Engineer: The site on this 2Fe-2S ferredoxin from Acaryochloris mixes acidic side chains with exposed hydrophobic ones, so a partner has to cover greasy surface without stranding charges. We have an 81-residue minibinder to work with.

Target: MGYDVTLVNEATGEENTIFVSEDEFIYDAAELEGIELPASCRSGSCITCVSKVVNGDVEHDHSILSDAEEDAGFMLTCCAYARSNCTILVNQEDELLDFSTVA

Starting binder: SLKNPLQLAFNYEILIEAAIYRKPKVAIIFAEMMYEAVKLIKDKREKKRYFDMIREFLTTLAENFPNEVKKEVDELLKKIN

Co-folded model of the target and the binder:
Amino acid sequence: MGYDVTLVNEATGEENTIFVSEDEFIYDAAELEGIELPASCRSGSCITCVSKVVNGDVEHDHSILSDAEEDAGFMLTCCAYARSNCTILVNQEDELLDFSTVA
Amino acid sequence: SLKNPLQLAFNYEILIEAAIYRKPKVAIIFAEMMYEAVKLIKDKREKKRYFDMIREFLTTLAENFPNEVKKEVDELLKKIN
């Protein structure tokens, strides 16, 4: 089983919809489809892969994000599963940094 | 929430590392937040380790951005020292 995940890059205007199995990370599914997402670590210990879910549900295997950051929709594609069809804004590192300066 | 100052210090460390070479004014804000979390650490050895880490971040900021954040760096160093 799995879900359709739409990855939106607002800076370039690119949109890609991929199928993500329930038991695979969104990053890995994108990589298999030839879509390169930002990453630096490979374990969820940095925020390079941070994105923002604007519609739908995701679930982290583990996360360094605060509760406030996750409640605002921030998520780590390298360690998150899809739990519904969802729309995700990629490349949200600067947005997370700005959000977290006031939290 | 309040909770675990070691976890907060670690989360701010990650945010500083992401900002330190690109957004020095943001990195200073996170360094100040880290300072407030580290003050709550009970273990004197861990508290010192994290204060030393904040000093290293501040030194890096002053060295790489001397005209942008020097005042903020100096002010936070006074609080730590």
């Amino acid at each position: 089983m799995g879900y359709d995940v739409t990855l939106v890059n607002e800076a370039t205007g690119e949109e890609n919809t991929i199928f993500v199995s329930e038991d695979e990370f969104i990053y890995d599914a994108a990589e298999l489809e030839g879509i390169e997402l930002p990453a630096s670590c490979r374990s969820g210990s940095c925020i390079t892969c941070v994105s923002k879910v604007v519609n739908g549900d995701v679930e982290h295997d583990h996360s360094i994000l605060s509760d406030a950051e996750e409640d605002a929709g921030f998520m780590l594609t390298c360690c998150a599963y899809a739990r519904s069809n969802c729309t995700i804004l990629v490349n949200q590192e600067d947005e997370l940094l700005d959000f977290s300066t006031v939290a | 929430s309040l909770k675990n100052p070691l976890q907060l210090a670690f989360n701010y460390e990650i945010l500083i590392e992401a900002a330190i070479y690109r957004k020095p004014k943001v990195a200073i804000i996170f360094a100040e937040m880290m300072y407030e979390a580290v003050k709550l650490i009970k273990d004197k050895r861990e508290k010192k380790r994290y204060f030393d880490m904040i000093r290293e971040f501040l030194t890096t900021l002053a060295e790489n951005f001397p005209n942008e954040v020097k005042k903020e760096v100096d002010e936070l160093l006074k609080k730590i020292n």

Analyst: Every structure and outcome here is computational, with predictions rather than assays deciding each comparison. Mutations are always in the binder, and each design is built on and compared with the working design, the best so far.

Engineer: In the binder's first helix, R22 forms salt bridges with target E93 and D94. In its second, V26 rests on target T101. Quick check on R22L/V26I: predicted gain, loss, or wash?

Analyst: A large loss, with no reliable pose. Leucine cannot pair with those acids, a plausible cause, but the bulkier isoleucine may contribute too.

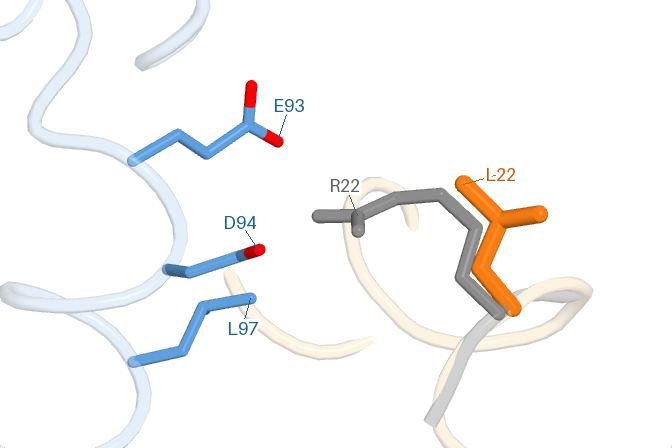
R22L overlaid on the earlier pose near target E93, D94 and L97, with the old side chain gray, the new one orange and target residues blue. Here and below, any dashes link polar atoms that lie close in one sampled model; the text goes by what most predictions agree on, which may be fewer bonds.

Engineer: Binder I14, in the first helix, lies against target C46 and I64. Could I14Y cost some predicted grip?

Analyst: Yes, the modelled grip loosens, and the placement becomes uncertain. A long ring with a polar tip may suit this hydrophobic loop surface less well than isoleucine.

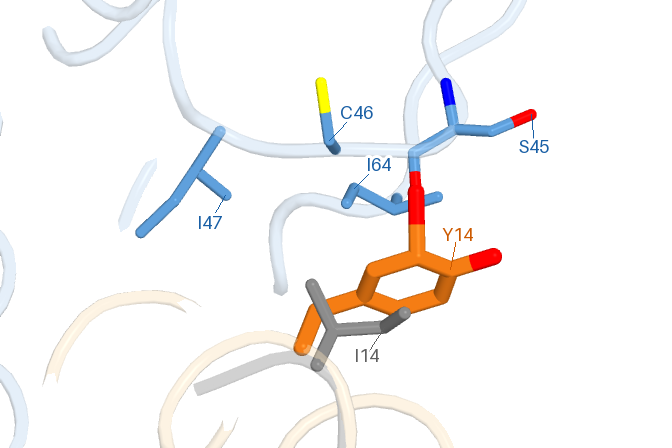
I14Y beside target C46, I47 and I64.

Engineer: R22K/F30L changes the arginine paired with target E93 and D94, and a second-helix ring touching target L97, S100 and T101. Is predicted binding tighter or looser?

Analyst: Tighter, so this becomes the working design. K22 keeps the salt bridges, while L30 retains S100 and T101 but leaves L97. Binder L15 now meets target I47 and L97, and binder A19 also reaches L97. Removing the ring may let the first helix settle closer, though neither mutation can be credited alone.

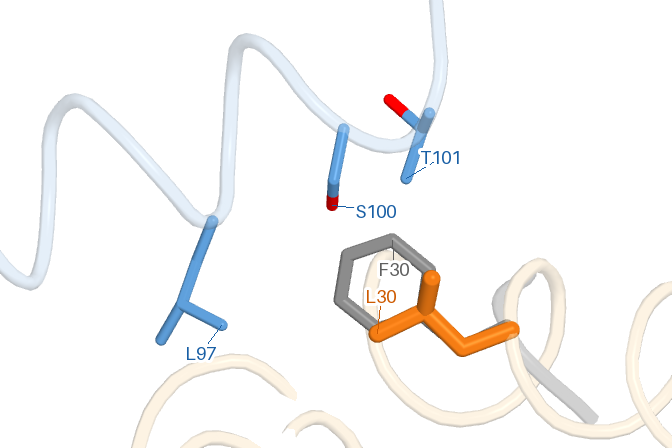
F30L with target L97, S100 and T101.

Engineer: In the first helix, I14 covers target C46 and I64, and A18 touches target I47 and L97. Gain, loss, or wash for I14L/A18Y?

Analyst: A heavy predicted loss, without a trustworthy pose. A rigid ring may crowd the space alanine occupied, or leucine may fit the target loops poorly.

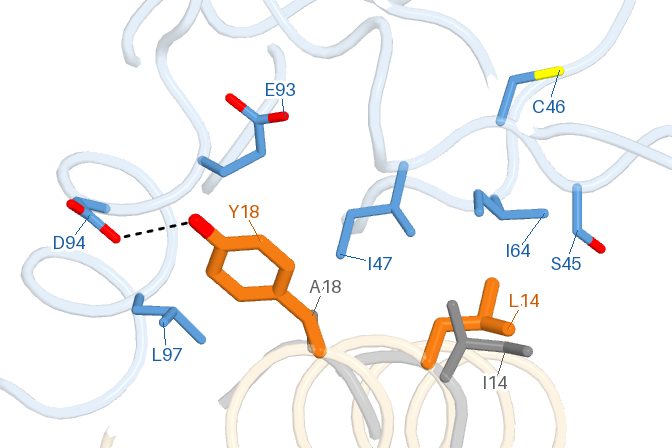
I14L/A18Y among target C46, I47, I64 and L97.

Engineer: K3, in the binder's opening loop, hydrogen-bonds to the backbone of target L65, and L30 touches target S100 and T101. Could K3W/L30T weaken the hold?

Analyst: Yes, the predicted hold is far weaker, and no clear pose emerges. Tryptophan lacks lysine's flexible, charged tip, while threonine is shorter and more polar than leucine. Either could matter.

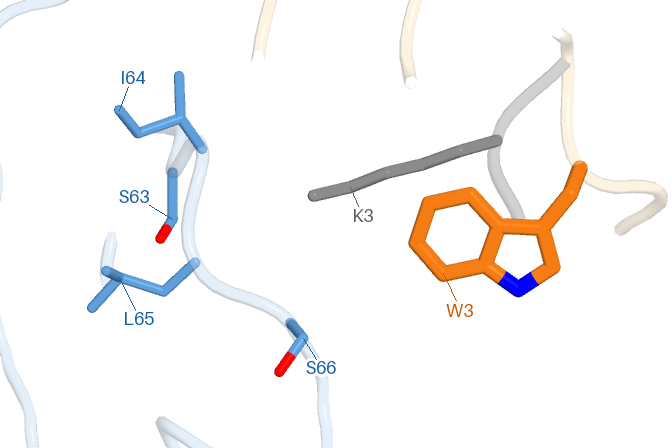
K3W overlaid on the earlier pose near target I64, L65 and S66.

Engineer: Binder I29 and M33, a turn apart on the second helix, both contact target T101. Does I29L/M33F bind more tightly or more loosely?

Analyst: Much more loosely in the prediction, with the binder's position unresolved. Both replacements are hydrophobic, so shape is the likelier problem, though I can't say at which position.

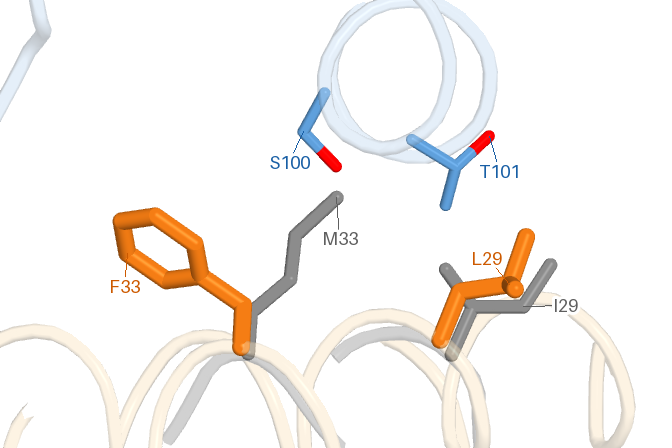
I29L/M33F overlaid on the earlier pose beside target S100 and T101.

Engineer: Binder N11, in the first helix, touches target I64 and hydrogen-bonds to its backbone. V26 now contacts target L97 and T101. What's the call on N11I/V26L: gain, loss, or wash?

Analyst: A large computed loss, with no dependable pose. Isoleucine's side chain cannot make that hydrogen bond, and leucine may overfill valine's space. Their effects aren't separable.

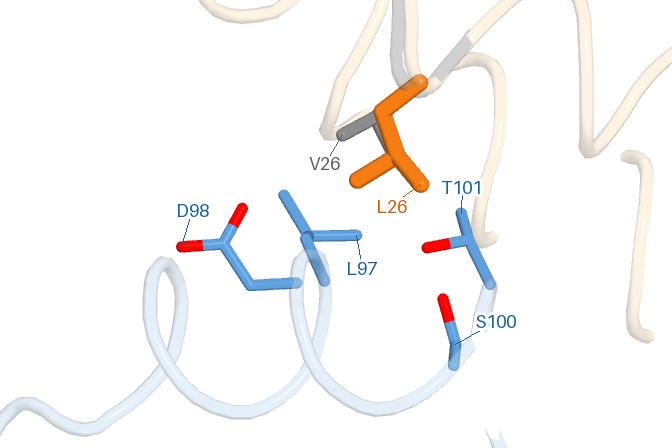
V26L overlaid on the earlier pose near target L97 and T101.

Engineer: A18 offers only a methyl group to target I47 and L97. Could A18R cost the binder some grip?

Analyst: No, the predicted grip tightens, and A18R joins the working design. R18 lies along target I47 and E93 and forms a salt bridge with E93. Arginine probably suits this boundary because its flexible stem covers hydrophobic surface while its tip reaches an acid. Size alone therefore seems not to explain the earlier tyrosine design's loss.

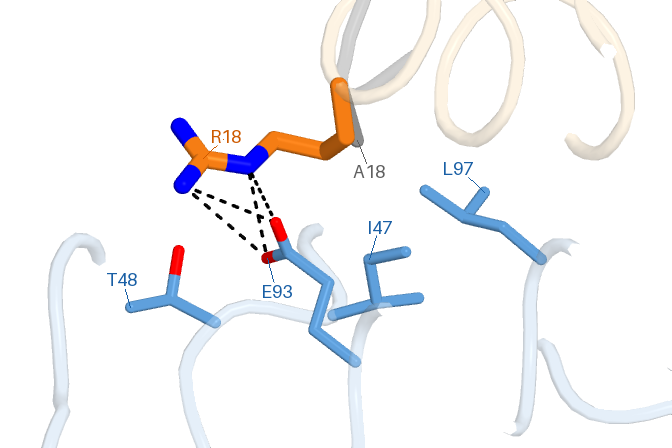
A18R with target I47, E93 and L97.

Engineer: K23, in the loop between the binder's first and second helices, touches target L97 and pairs with D98. M33 sits on target T101. Tighter or looser with K23R/M33V?

Analyst: Far looser, by prediction, and the pose is in doubt. Arginine preserves the charge, so its broader tip or valine's shorter reach could be responsible.

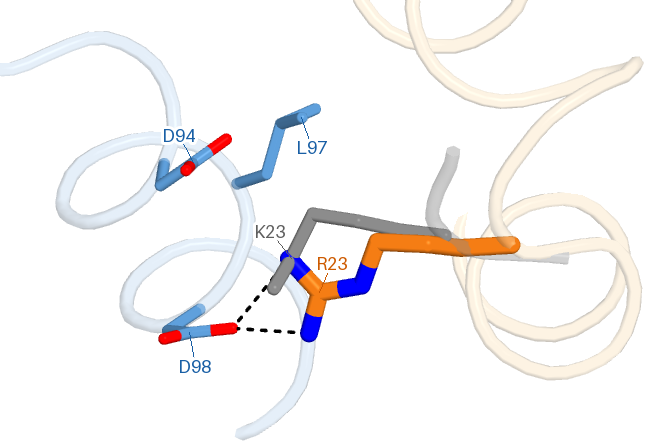
K23R near target D94, L97 and D98.

Engineer: K23F alone replaces that lysine against target L97 and D98. Gain, loss, or wash?

Analyst: A severe predicted loss, with no convincing pose. A ring could cover L97 but cannot pair with D98, suggesting that hydrophobic contact is no substitute for lysine's charge and shape.

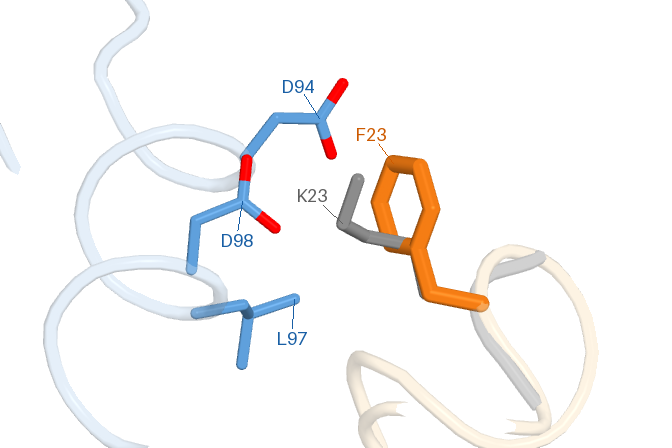
K23F overlaid on the earlier pose near target D94, L97 and D98.

Engineer: M33G removes the methionine side chain resting on target T101. Could that loosen the grip?

Analyst: Yes, the modelled grip loosens greatly. G33 makes no lasting target contact. Binder N11 gains a hydrogen bond to target E69 and binder L15 reaches target L96, but these don't compensate. Lost packing probably matters, and glycine may also destabilize the helix.

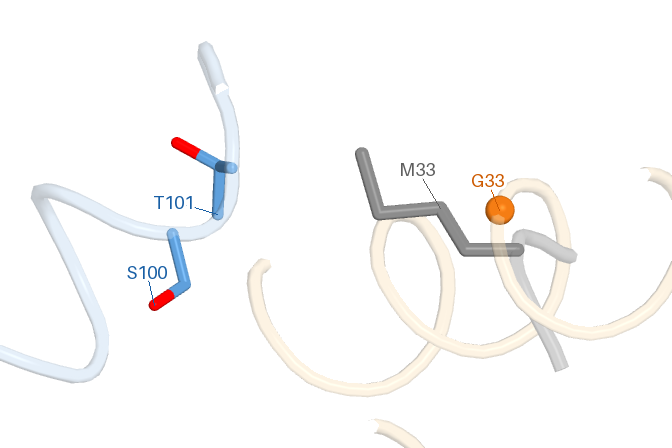
M33G beside target S100 and T101.

Engineer: Binder F10, in the first helix, has no persistent target contact. Is F10Y expected to bind more tightly or more loosely?

Analyst: Neither; predicted binding is about the same, and the working design keeps F10. Y10 finds no stable partner either, so the added hydroxyl apparently contributes little.

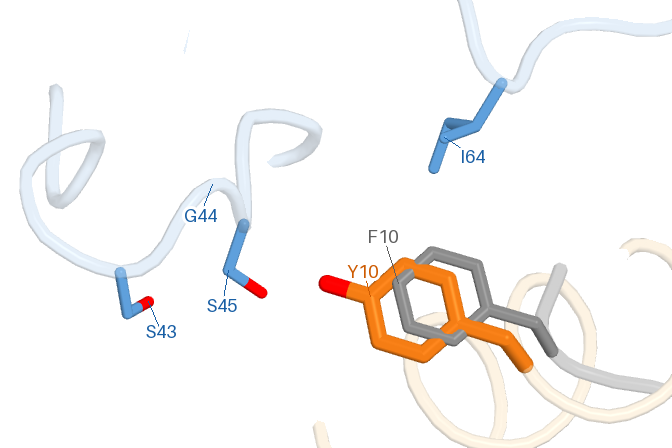
F10Y near target S45 and I64.

Engineer: Binder K3 now only grazes target L65 and S66, while N11 still touches target I64 and bonds to its backbone. Quick check on K3Q/N11G: gain, loss, or wash?

Analyst: A large predicted loss, leaving no credible pose. I suspect glycine, which removes the hydrogen-bonding side chain and favors helices poorly, but K3's lost charge could also count.

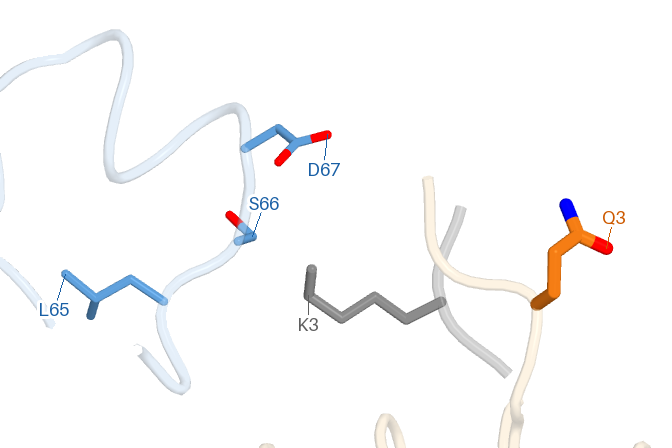
K3Q overlaid on the earlier pose near target L65, S66 and D67.

Engineer: A19, in the first helix, touches target L97, and L30 meets target S100 and T101. Could A19F/L30I cost some hold?

Analyst: Yes, a great deal in the prediction, with no settled placement. Phenylalanine may not fit where alanine approaches so closely, but this pair cannot establish that.

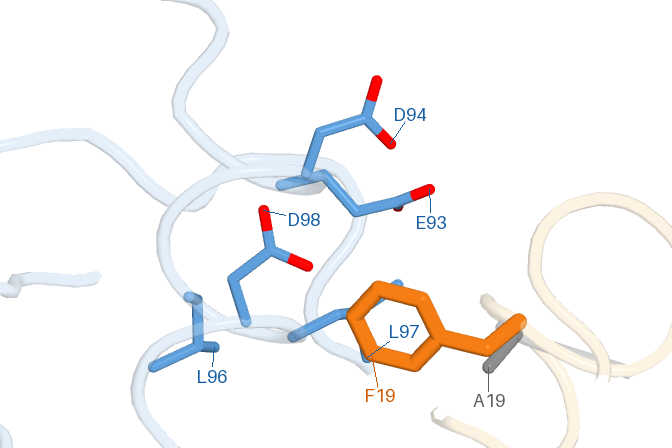
A19F overlaid on the earlier pose near target D94, L97 and D98.

Engineer: And L30I by itself, changing only the leucine on target S100 and T101: tighter or looser?

Analyst: Predicted binding is much looser. I30 loses those contacts and merely brushes target L97, while binder L15 picks up target L96. Like the threonine tried here, isoleucine branches next to the backbone, which may spoil the reach that leucine and phenylalanine offer. This mutation could account for the preceding loss without any help from A19F.

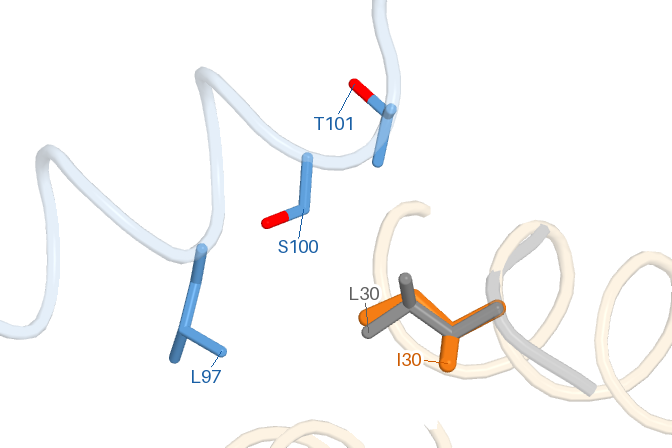
L30I with target L97, S100 and T101.

Engineer: F10R puts a charge where the binder's ring has no lasting target contact. Gain, loss, or wash?

Analyst: A large computed loss, and the pose becomes unreliable. The contacts don't explain it. Since tyrosine is tolerated, a ring here may support the binder's own structure.

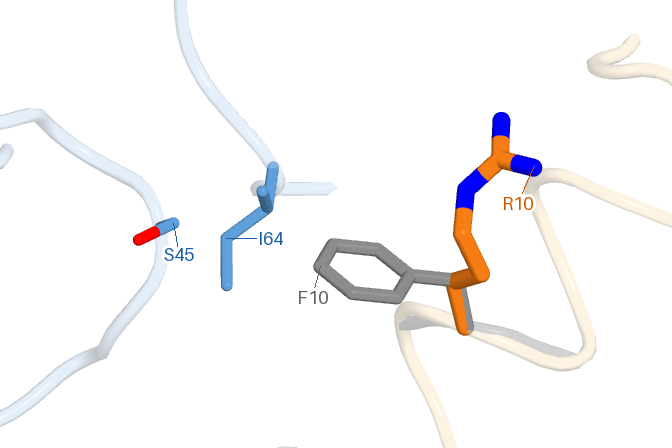
F10R overlaid on the earlier pose near target S45 and I64.

Engineer: N11R replaces the asparagine that touches target I64 and hydrogen-bonds to its backbone. Could that cost grip?

Analyst: No, the predicted grip tightens, making this the working design. R11 keeps the backbone hydrogen bond and adds a salt bridge with target E69. Binder L2 now contacts target I64, and binder F10 settles against target S45 and I64. Arginine seems to preserve a role that isoleucine and glycine cannot fill, while reaching an additional acid.

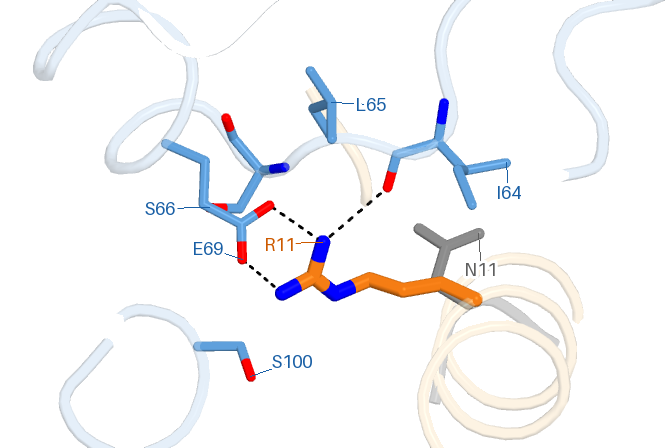
N11R with target I64, L65, S66 and E69.

Engineer: Which design comes out best overall?

Analyst: The one carrying N11R/A18R/R22K/F30L. Its interface is confidently modelled, and its predicted binding is far better than the starting design's.

Final binder: SLKNPLQLAFRYEILIERAIYKKPKVAIILAEMMYEAVKLIKDKREKKRYFDMIREFLTTLAENFPNEVKKEVDELLKKIN

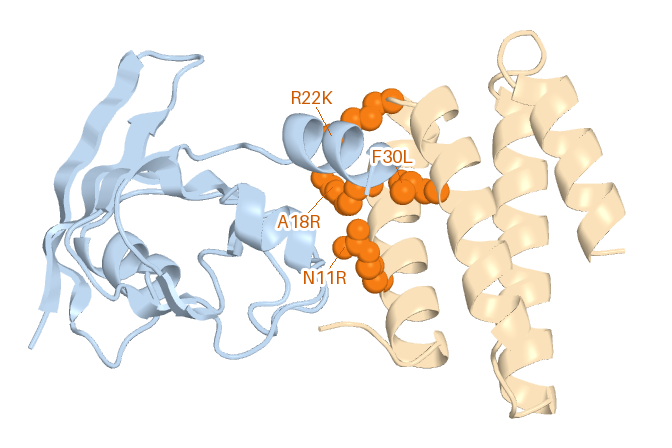
The final complex, with the target pale blue, the binder pale orange and side chains that differ from the start as orange spheres.

Engineer: So what does this target want from a binder?

Analyst: The predictions favor long, positive side chains placed to reach its acids. Binder R11 pairs with target E69 and bonds to the I64 backbone, R18 pairs with E93, K22 with E93 and D94, and K23 with D98. Arginine at 11 and at 18 has the clearest support, since each helps as a single mutation.

They also favor closely fitted hydrophobic residues. Binder L2, F10 and I14 cover target I64, with I14 also on C46. Binder L15 spans target I47 and L97, and A19 adds to L97. On the second helix, binder V26, I29 and M33 gather around target T101, and L30 meets S100.

The predictions argue against arginine at binder position 10, tyrosine at 14, phenylalanine at 23, isoleucine at 30 and glycine at 33. Extra bulk at 19 or 26 and loss of the charge at 22 are less certain hazards, seen only in paired mutations. What the models favor is charge that has a partner within reach, beside hydrophobic side chains whose shape matches the surface.